The target is the pentacotripeptide-repeat region of a PRORP domain-containing protein from Pentapetalae.

Target sequence: MIEKCGPPDSITYKIVLRGLCNGGGPIGEAVDFAVEMIENGYLPEFLSFSMLAEGLQALSMEDTLINLVDMVMEKAKISDSEVSMVIVFLKIRKYQGALATLGGILNREKPRKSYWQR

Starting nanobody, with residues counted sequentially along the chain: EVQLVESGGGLVQPGGSLRLSCAASGRTSSITFVGWFRQAPGQEREFVALINVSGSYTDYSDSAKGRFTISRDNAKNTVYLQMNSLKPEDTGVYFCAAFVIPGGLRSYWGQGTQVTVSS

A model of the two together, with the target as the first chain:
């Protein structure tokens, strides 16, 4: 049996992140995976990112959320004004405004509810 | 290391059923998800179904919903894909994959099992 171990493709990252967001596990696993995905040049689906962002907000992990948003915006090559708008929304806790600005970048879908553990 | 062995493929008439098996061995405690993918000649490998290790979460492609069921048997370290109402479009090589996430995503793939749906 020859084991095939190569870099994952976009579809693999998306279905695994979707599974982590919907599977009821620790939020830290989903965050770590999202970081890996973005560092490898793949943007998360908006629905998955939105679920993750809502979980981070509910757990008061604002610095982690801001970092993830920064990573997405760097890889998506969005304008300086869009970056500034998202960061301002996050700092004043207007998370719906931040997510709306990101939605056009990440192919927005209807949000799903999830269960998170700390 | 994780090793995967698929079985259960074969030739079946349209409307028929097959059950694929994916037996896992090695460091199976590190597996987070197991999935089924398929590839027809001249086409890219496409997603079919995914299950987490607890069995609490499943996901399906649009083409699989309502016809295929992914399940697992904890005692045998085996994941199944029950395929009903098979169509010629389902023809291809079916691969199972195990996804290990801690320390960076790693994918382990079996060699595949052929499914042929023709009259």
């Amino acid at each position: 049996m020859i084991e095939k171990c190569g870099p994952p493709d976009s579809i693999t990252y998306k279905i695994v992140l979707r599974g982590l967001c919907n599977g009821g596990g620790p939020i830290g696993e989903a965050v770590d995976f999202a970081v890996e995905m973005i560092e490898n040049g793949y943007l998360p689906e908006f629905l998955s990112f939105s679920m993750l962002a809502e979980g981070l907000q509910a757990l008061s992990m604002e610095d982690t959320l801001i970092n993830l948003v920064d990573m997405v915006m760097e890889k998506a090559k969005i304008s300086d004004s869009e970056v500034s708008m998202v960061i301002v929304f996050l700092k004043i806790r207007k998370y719906q405004g931040a997510l709306a600005t990101l939605g056009g970048i990440l192919n927005r879908e209807k949000p799903r509810k999830s269960y998170w553990q700390r | 290391e994780v090793q995967l062995v698929e079985s259960g493929g074969g030739l079946v008439q349209p409307g028929g059923s097959l059950r694929l098996s994916c037996a896992a061995s090695g460091r199976t405690s590190s597996i987070t998800f197991v999935g089924w993918f398929r590839q027809a000649p001249g086409q890219e490998r496409e997603f079919v179904a995914l299950i987490n290790v607890s069995g609490s979460y499943t996901d399906y492609s649009d083409s699989a919903k309502g016809r295929f069921t992914i399940s697992r048997d904890n005692a045998k370290n085996t994941v199944y894909l029950q395929m009903n109402s098979l169509k010629p479009e389902d023809t291809g090589v079916y691969f199972c994959a195990a996804f290990v996430i801690p320390g960076g995503l790693r994918s382990y793939w079996g060699q595949g099992t052929q499914v042929t749906v023709s009259s």

Nothing described here was measured at the bench: the structures, the contacts and every verdict on binding are computed predictions.

The first design carried the mutation Y108G, in CDR3 of the nanobody. It was predicted to be strongly deleterious, so the starting nanobody remained the parent. Tyr108 had sat at the margin of the interface, only just touching the target's Glu3 and Lys4, and the model could not place Gly108 reliably. Glycine has no side chain, so the aromatic ring and its hydroxyl were both gone. That loss probably mattered, although such slight contacts do not account for so large a drop.

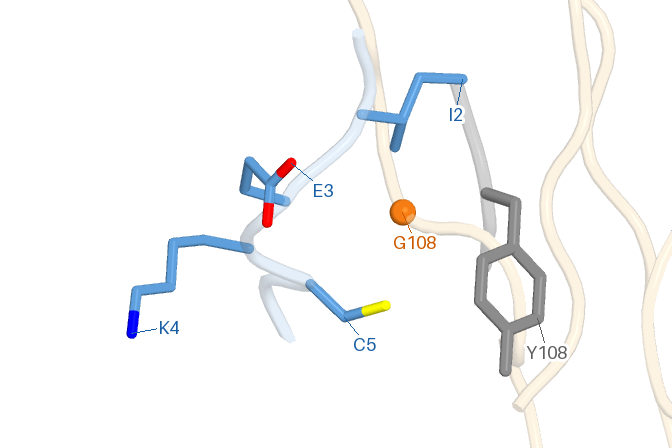
Close-up of Y108G, with the old side chain in gray, the new one in orange and the target's Ile2, Glu3, Lys4 and Cys5 in blue. Dashes in these pictures mark polar contacts in a single prediction; the text follows the consensus of the predictions, so the two can differ.

The next design combined F33L in CDR1 with L50F in CDR2. The pair was predicted to bind much worse than the parent, which was kept. In the parent, Phe33 packed against the target's Val16, Gly19 and Leu20, while Leu50 packed against its Ile15. Neither replacement could be positioned with any assurance, so the new contacts are unknown. All four side chains are hydrophobic, which suggests that size and shape mattered here rather than polarity. The design does not show which mutation did the harm.

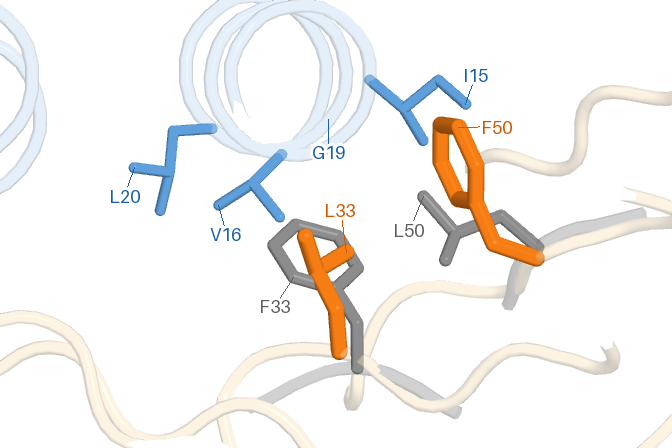
Close-up of F33L and L50F beside the target's Ile15, Val16, Gly19 and Leu20.

L50F returned in the following design, this time alongside Y57R, also in CDR2. Predicted affinity was again far lower, and the parent stood. Tyr57 had packed on the target's Gly19, Asn22 and Gly23, and Leu50 on Ile15. The modelled positions of Phe50 and Arg57 were too uncertain to interpret. One plausible cause is that arginine placed a positive charge near the target's own Arg18, but Phe50 may have contributed just as much.

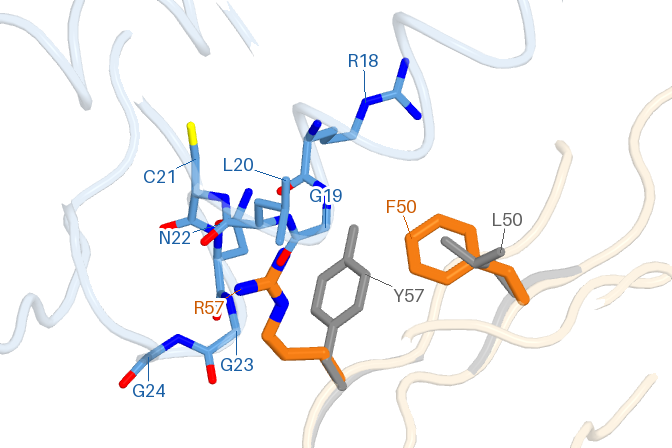
Y57R and L50F laid onto the parent's pose, near the target's Arg18, Gly19, Asn22 and Gly23.

Two CDR3 mutations, F99H and R106D, came together in the next design. It came out far behind in the prediction, leaving the parent unchanged. Phe99 had packed on the target's Thr12 and Val16, and Arg106 on its Cys5. No dependable placement emerged for His99 or Asp106. Histidine is more polar than phenylalanine and so probably less suited to lying against Val16, while R106D reversed a charge. Their separate effects cannot be told apart.

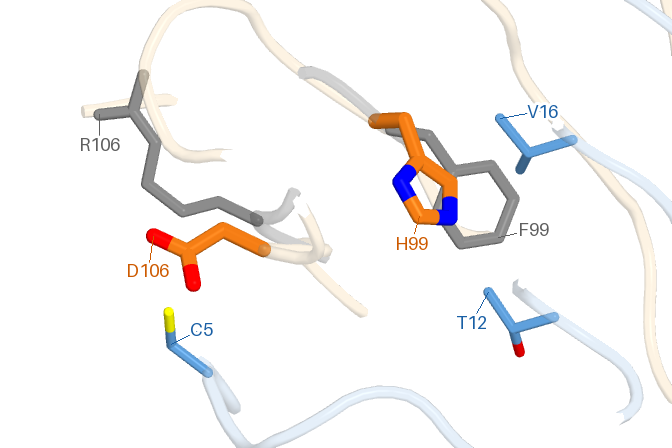
F99H and R106D laid onto the parent's pose, with the target's Cys5, Thr12 and Val16.

F33Y then tested position 33 in CDR1 by itself. It was predicted to be deleterious, though less severely than the designs before it, and the parent was retained. Tyr33 kept all the packing Phe33 had made on the target's Val16, Gly19 and Leu20. Its side chain even gained hydrogen bonds to the backbone of Gly19 and Leu20. On contacts alone this should have looked like an improvement. A likely explanation is that placing a polar hydroxyl in a largely hydrophobic spot cost more than the new hydrogen bonds returned.

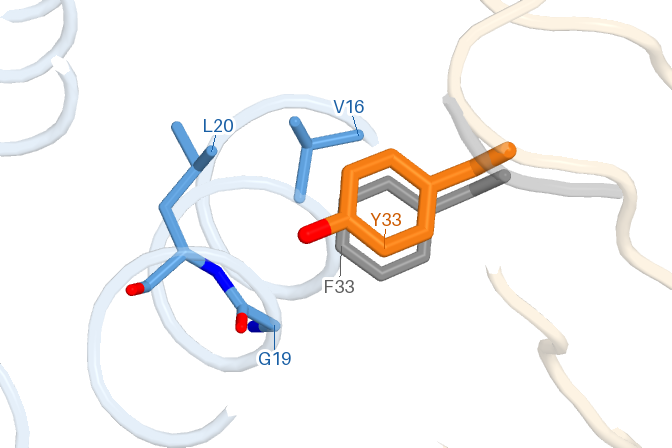
Close-up of F33Y against the target's Val16, Gly19 and Leu20.

The next design joined Y57E in CDR2 to L105Y in CDR3. Together they were predicted to bind much more weakly, and the parent was not replaced. Tyr57 had packed on the target's Gly19, Asn22 and Gly23. Leu105 had packed on Pro8, Tyr13 and Phe33, and its backbone had hydrogen-bonded to Glu36. The model gave no firm position for either new residue. Glutamate swapped an aromatic surface for a charge, and tyrosine was bulkier and more polar than the leucine it replaced; either could have been responsible.

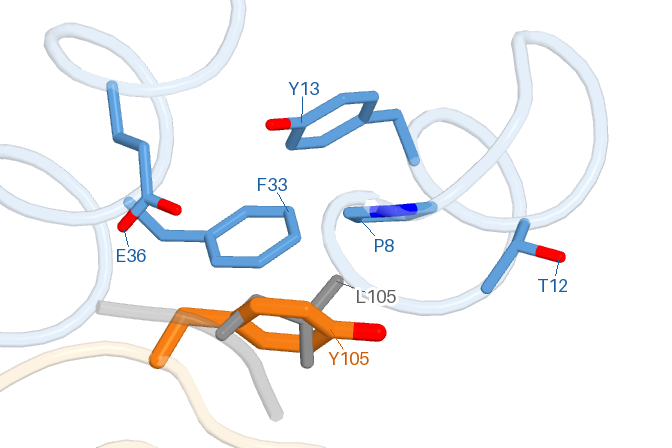
Close-up of L105Y near the target's Pro8, Tyr13, Phe33 and Glu36.

N52Q in CDR2 and I101V in CDR3 were introduced together in the following design. This pair was predicted to be beneficial, and the design carrying both became the new parent. Asn52 had made only marginal contact with the target's Gly23, whereas the side chain of Gln52 packed on Gly23 and hydrogen-bonded to its backbone. Glutamine keeps the amide group of asparagine on a longer side chain, which probably helped it reach. At position 101, isoleucine had packed on the target's Val16, Leu20 and Phe33; the smaller valine kept Leu20 and Phe33, lost Val16 and added Glu29. Arg106 also lost its packing on Cys5. The gains at Gln52 are the clearer ones, but the two mutations were never separated.

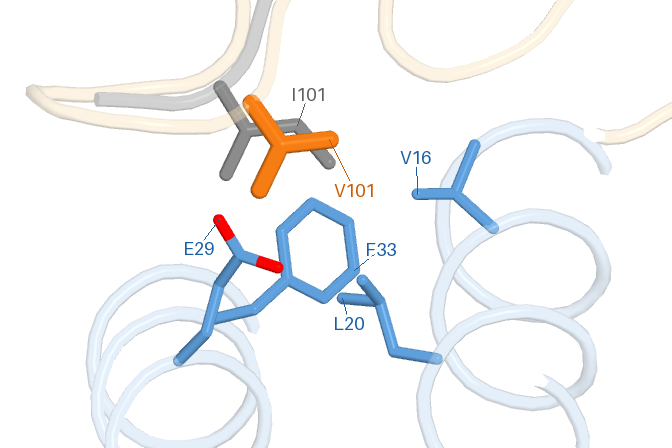
Close-up of I101V with the target's Val16, Leu20, Glu29 and Phe33.

With Gln52 and Val101 now in the parent, the next design added G104N in CDR3. It was predicted to be strongly deleterious, and the parent held its place. Gly104 had only grazed the target's Glu36, and Asn104 did no more. Elsewhere the model gained contacts: the binder's Arg45 formed a salt bridge with the target's Asp9, and Tyr108 packed on Cys5. These changes do not explain the result. Perhaps the loop tolerated a side chain poorly where glycine had none, but the contacts cannot confirm that.

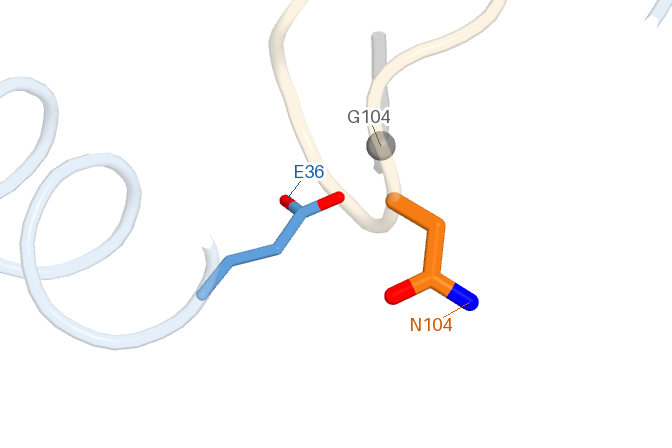
Close-up of G104N beside the target's Glu36.

Position 108 in CDR3 was then revisited with Y108L. Predicted affinity fell sharply, so the parent carried on. Tyr108 had lightly touched the target's Glu3 and Cys5, and Leu108 could not be located with confidence. Unlike glycine, leucine offers a sizeable side chain, but it still lacks tyrosine's aromatic ring and hydroxyl. Those features may be what this position needs, even though its visible contacts were slight.

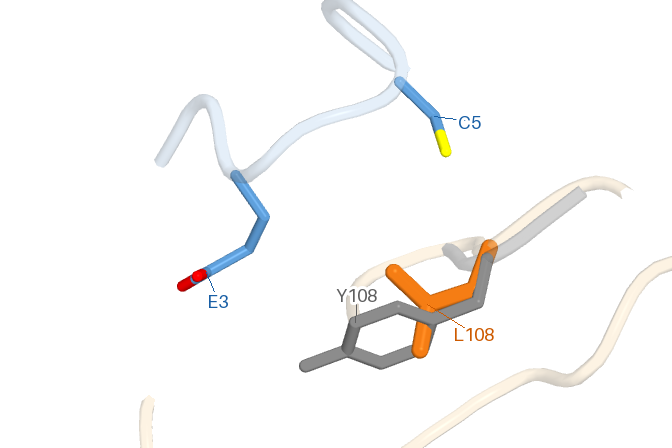
Y108L laid onto the parent's pose, near the target's Glu3 and Cys5.

The next design shortened a CDR3 side chain with L105V. It was predicted to bind far more weakly than the parent, which remained in use. Val105 still packed on the target's Pro8 and Phe33, added packing on Glu36 and kept the backbone hydrogen bond to that residue. It lost Tyr13, however. Farther away, Phe37 no longer packed on Ile15, nor Val101 on Glu29. The smaller side chain probably filled the space beside Tyr13 less well.

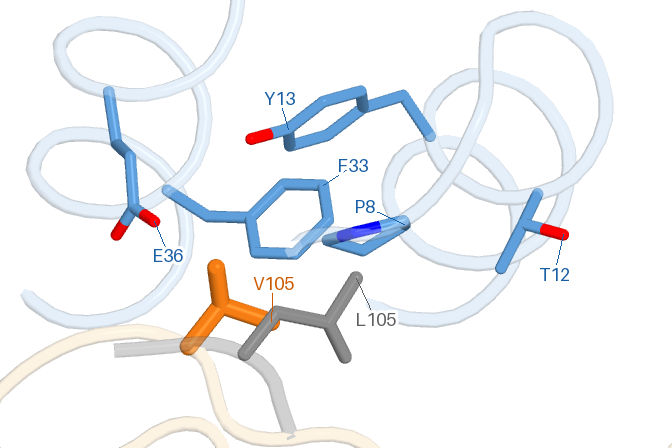
Close-up of L105V among the target's Pro8, Tyr13, Phe33 and Glu36.

Y57P changed the CDR2 tyrosine on its own. This mutation was also predicted to be strongly deleterious, and the parent was kept. Tyr57 had packed on the target's Gly19 and Asn22, while Pro57 packed only on Gly23. Gln52 lost both its packing on Gly23 and its hydrogen bond to that residue's backbone, and Val101 lost Glu29. Proline is smaller than tyrosine and has no aromatic ring, which probably explains part of the lost packing.

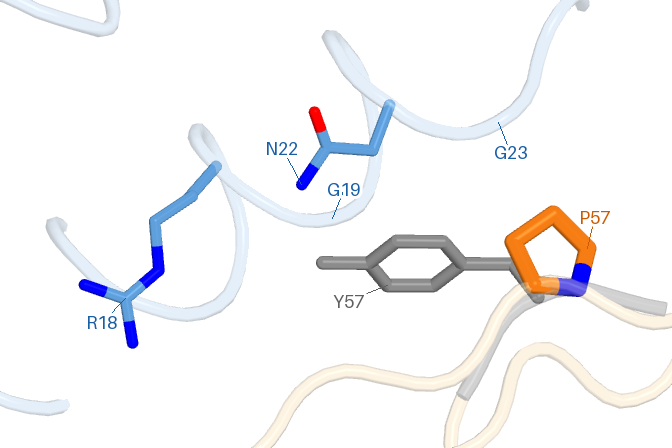
Close-up of Y57P with the target's Arg18, Gly19, Asn22 and Gly23.

F99L, in CDR3, followed. It was predicted to be beneficial, and the design with Leu99 became the parent. The contacts would not have suggested this. Phe99 had packed on the target's Thr12 and Val16, whereas Leu99 only brushed against them, and Val101 lost its packing on Glu29. Leucine is still hydrophobic, so it suits a place beside Val16, but the contacts give no reason for it to surpass phenylalanine.

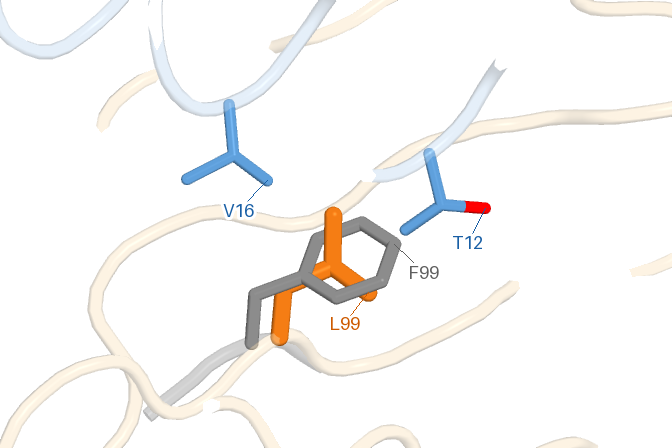
Close-up of F99L against the target's Thr12 and Val16.

Starting from that Leu99 parent, the next design paired F33M in CDR1 with L99Y in CDR3. The combination was predicted to bind much worse, and the parent stayed. Phe33 had packed on the target's Val16, Gly19 and Leu20, with Leu99 lightly touching Thr12 and Val16. The model settled on no credible arrangement for Met33 or Tyr99. Methionine lacks an aromatic ring and tyrosine brings a polar hydroxyl, so either change could have hurt; the design cannot say which did.

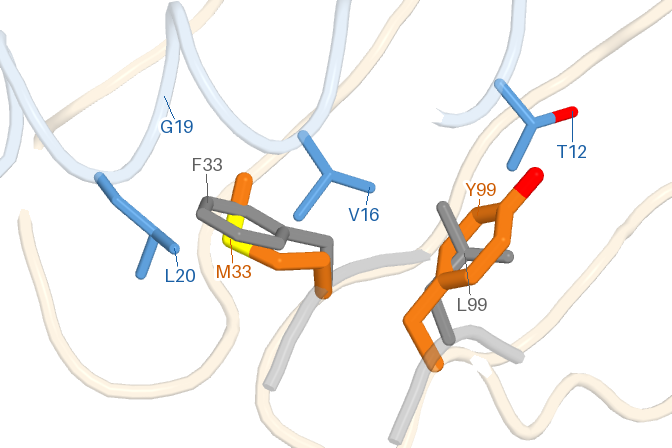
F33M and L99Y laid onto the parent's pose, with the target's Thr12, Val16, Gly19 and Leu20.

V53A, in CDR2, trimmed a side chain that had no steady contact with the target. The mutation was predicted to be neutral, and the parent was left as it was. Ala53 made no lasting contact either. The likely reason is simple: a modest loss of hydrophobic bulk matters little where the side chain does not meet the target.

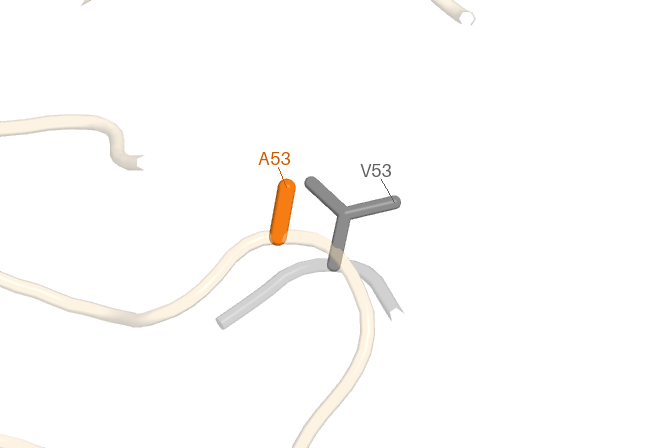
Close-up of V53A, with no target residue near enough to be drawn.

Y57F in CDR2 and L105I in CDR3 were tried together next. The design was predicted to be deleterious, though not drastically, and the parent was retained. Phe57 kept its packing on the target's Gly19 and Asn22 but lost Gly23. Ile105 kept Pro8, Val16, Phe33 and the backbone hydrogen bond to Glu36 but lost Tyr13. Both replacements were conservative, which may be why much of the interface survived. The cost cannot be assigned to one or the other.

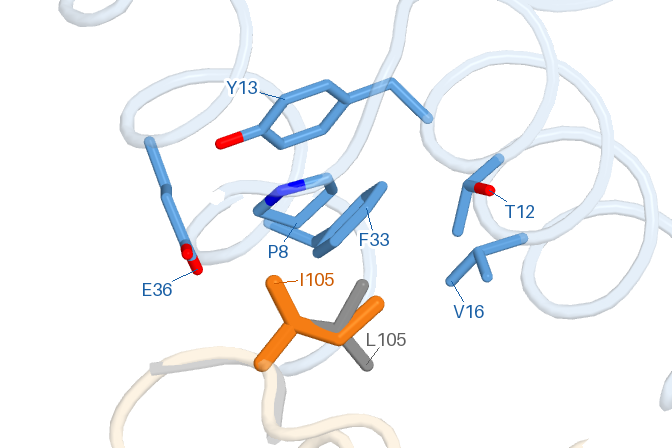
Close-up of L105I near the target's Pro8, Tyr13, Val16, Phe33 and Glu36.

Y57D put a negative charge at the same CDR2 position. Predicted affinity was far lower, and the parent was not displaced. Tyr57 had packed on the target's Gly19, Asn22 and Gly23; Asp57 only skimmed Asn22 and Gly23. The whole pose shifted. Leu99 and Leu105 now packed on Thr12, but Phe37 lost Ile15, and Gln52 lost its packing and hydrogen bond at Gly23. A small, charged side chain was probably a poor substitute for tyrosine's broad aromatic surface.

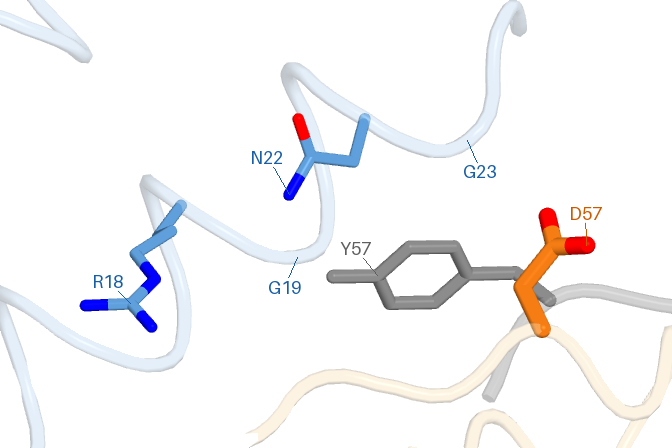
Close-up of Y57D beside the target's Arg18, Gly19, Asn22 and Gly23.

The best design overall was therefore the parent carrying N52Q, I101V and F99L. It was predicted to bind far better than the starting nanobody, with moderate confidence in its modelled interface.

Final nanobody: EVQLVESGGGLVQPGGSLRLSCAASGRTSSITFVGWFRQAPGQEREFVALIQVSGSYTDYSDSAKGRFTISRDNAKNTVYLQMNSLKPEDTGVYFCAALVVPGGLRSYWGQGTQVTVSS

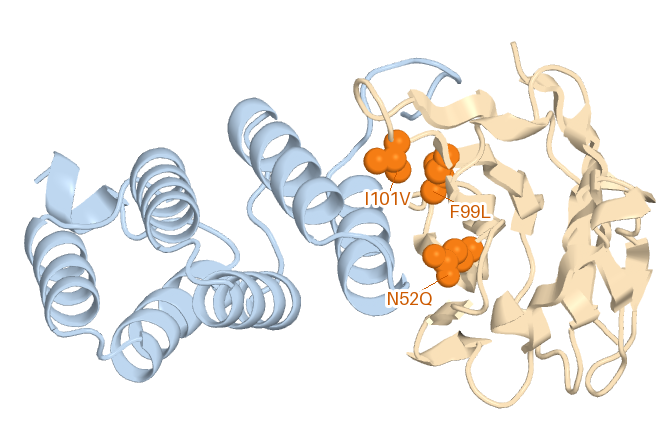
The whole final complex, with the target in pale blue, the binder in pale orange and the side chains that differ from the start as orange spheres.

The predictions favor a binder that presents a mostly hydrophobic surface to this target, with a few well-placed polar contacts. At position 33, phenylalanine suits Val16, Gly19 and Leu20: tyrosine alone was worse, and leucine and methionine failed only in company. At 57, tyrosine is favored for packing on Gly19, Asn22 and Gly23. Proline and aspartate were each far worse alone, while arginine, glutamate and phenylalanine lost in pairs. At 105, leucine fits among Pro8, Tyr13, Val16 and Phe33 as its backbone bonds to Glu36. Valine alone was far worse, and isoleucine and tyrosine also fell behind, though in pairs.

Leucine is preferred to phenylalanine at 99, for reasons the contacts leave open; histidine and tyrosine there appeared only in losing pairs. Gln52 reaches the backbone of Gly23, but its benefit was never separated from that of Val101. Leu50 packs on Ile15, and phenylalanine in its place lost twice, each time with a partner. Tyr108 and Gly104 are best left alone despite their slight contacts, whereas position 53 tolerates trimming. Phe37 and Phe47, which pack on Ile15, and Asp59, which forms a salt bridge with Arg18, were never varied; keeping them is sensible but untested. Above all, the predictions advise against putting charge at 57 or judging a mutation by its number of contacts alone.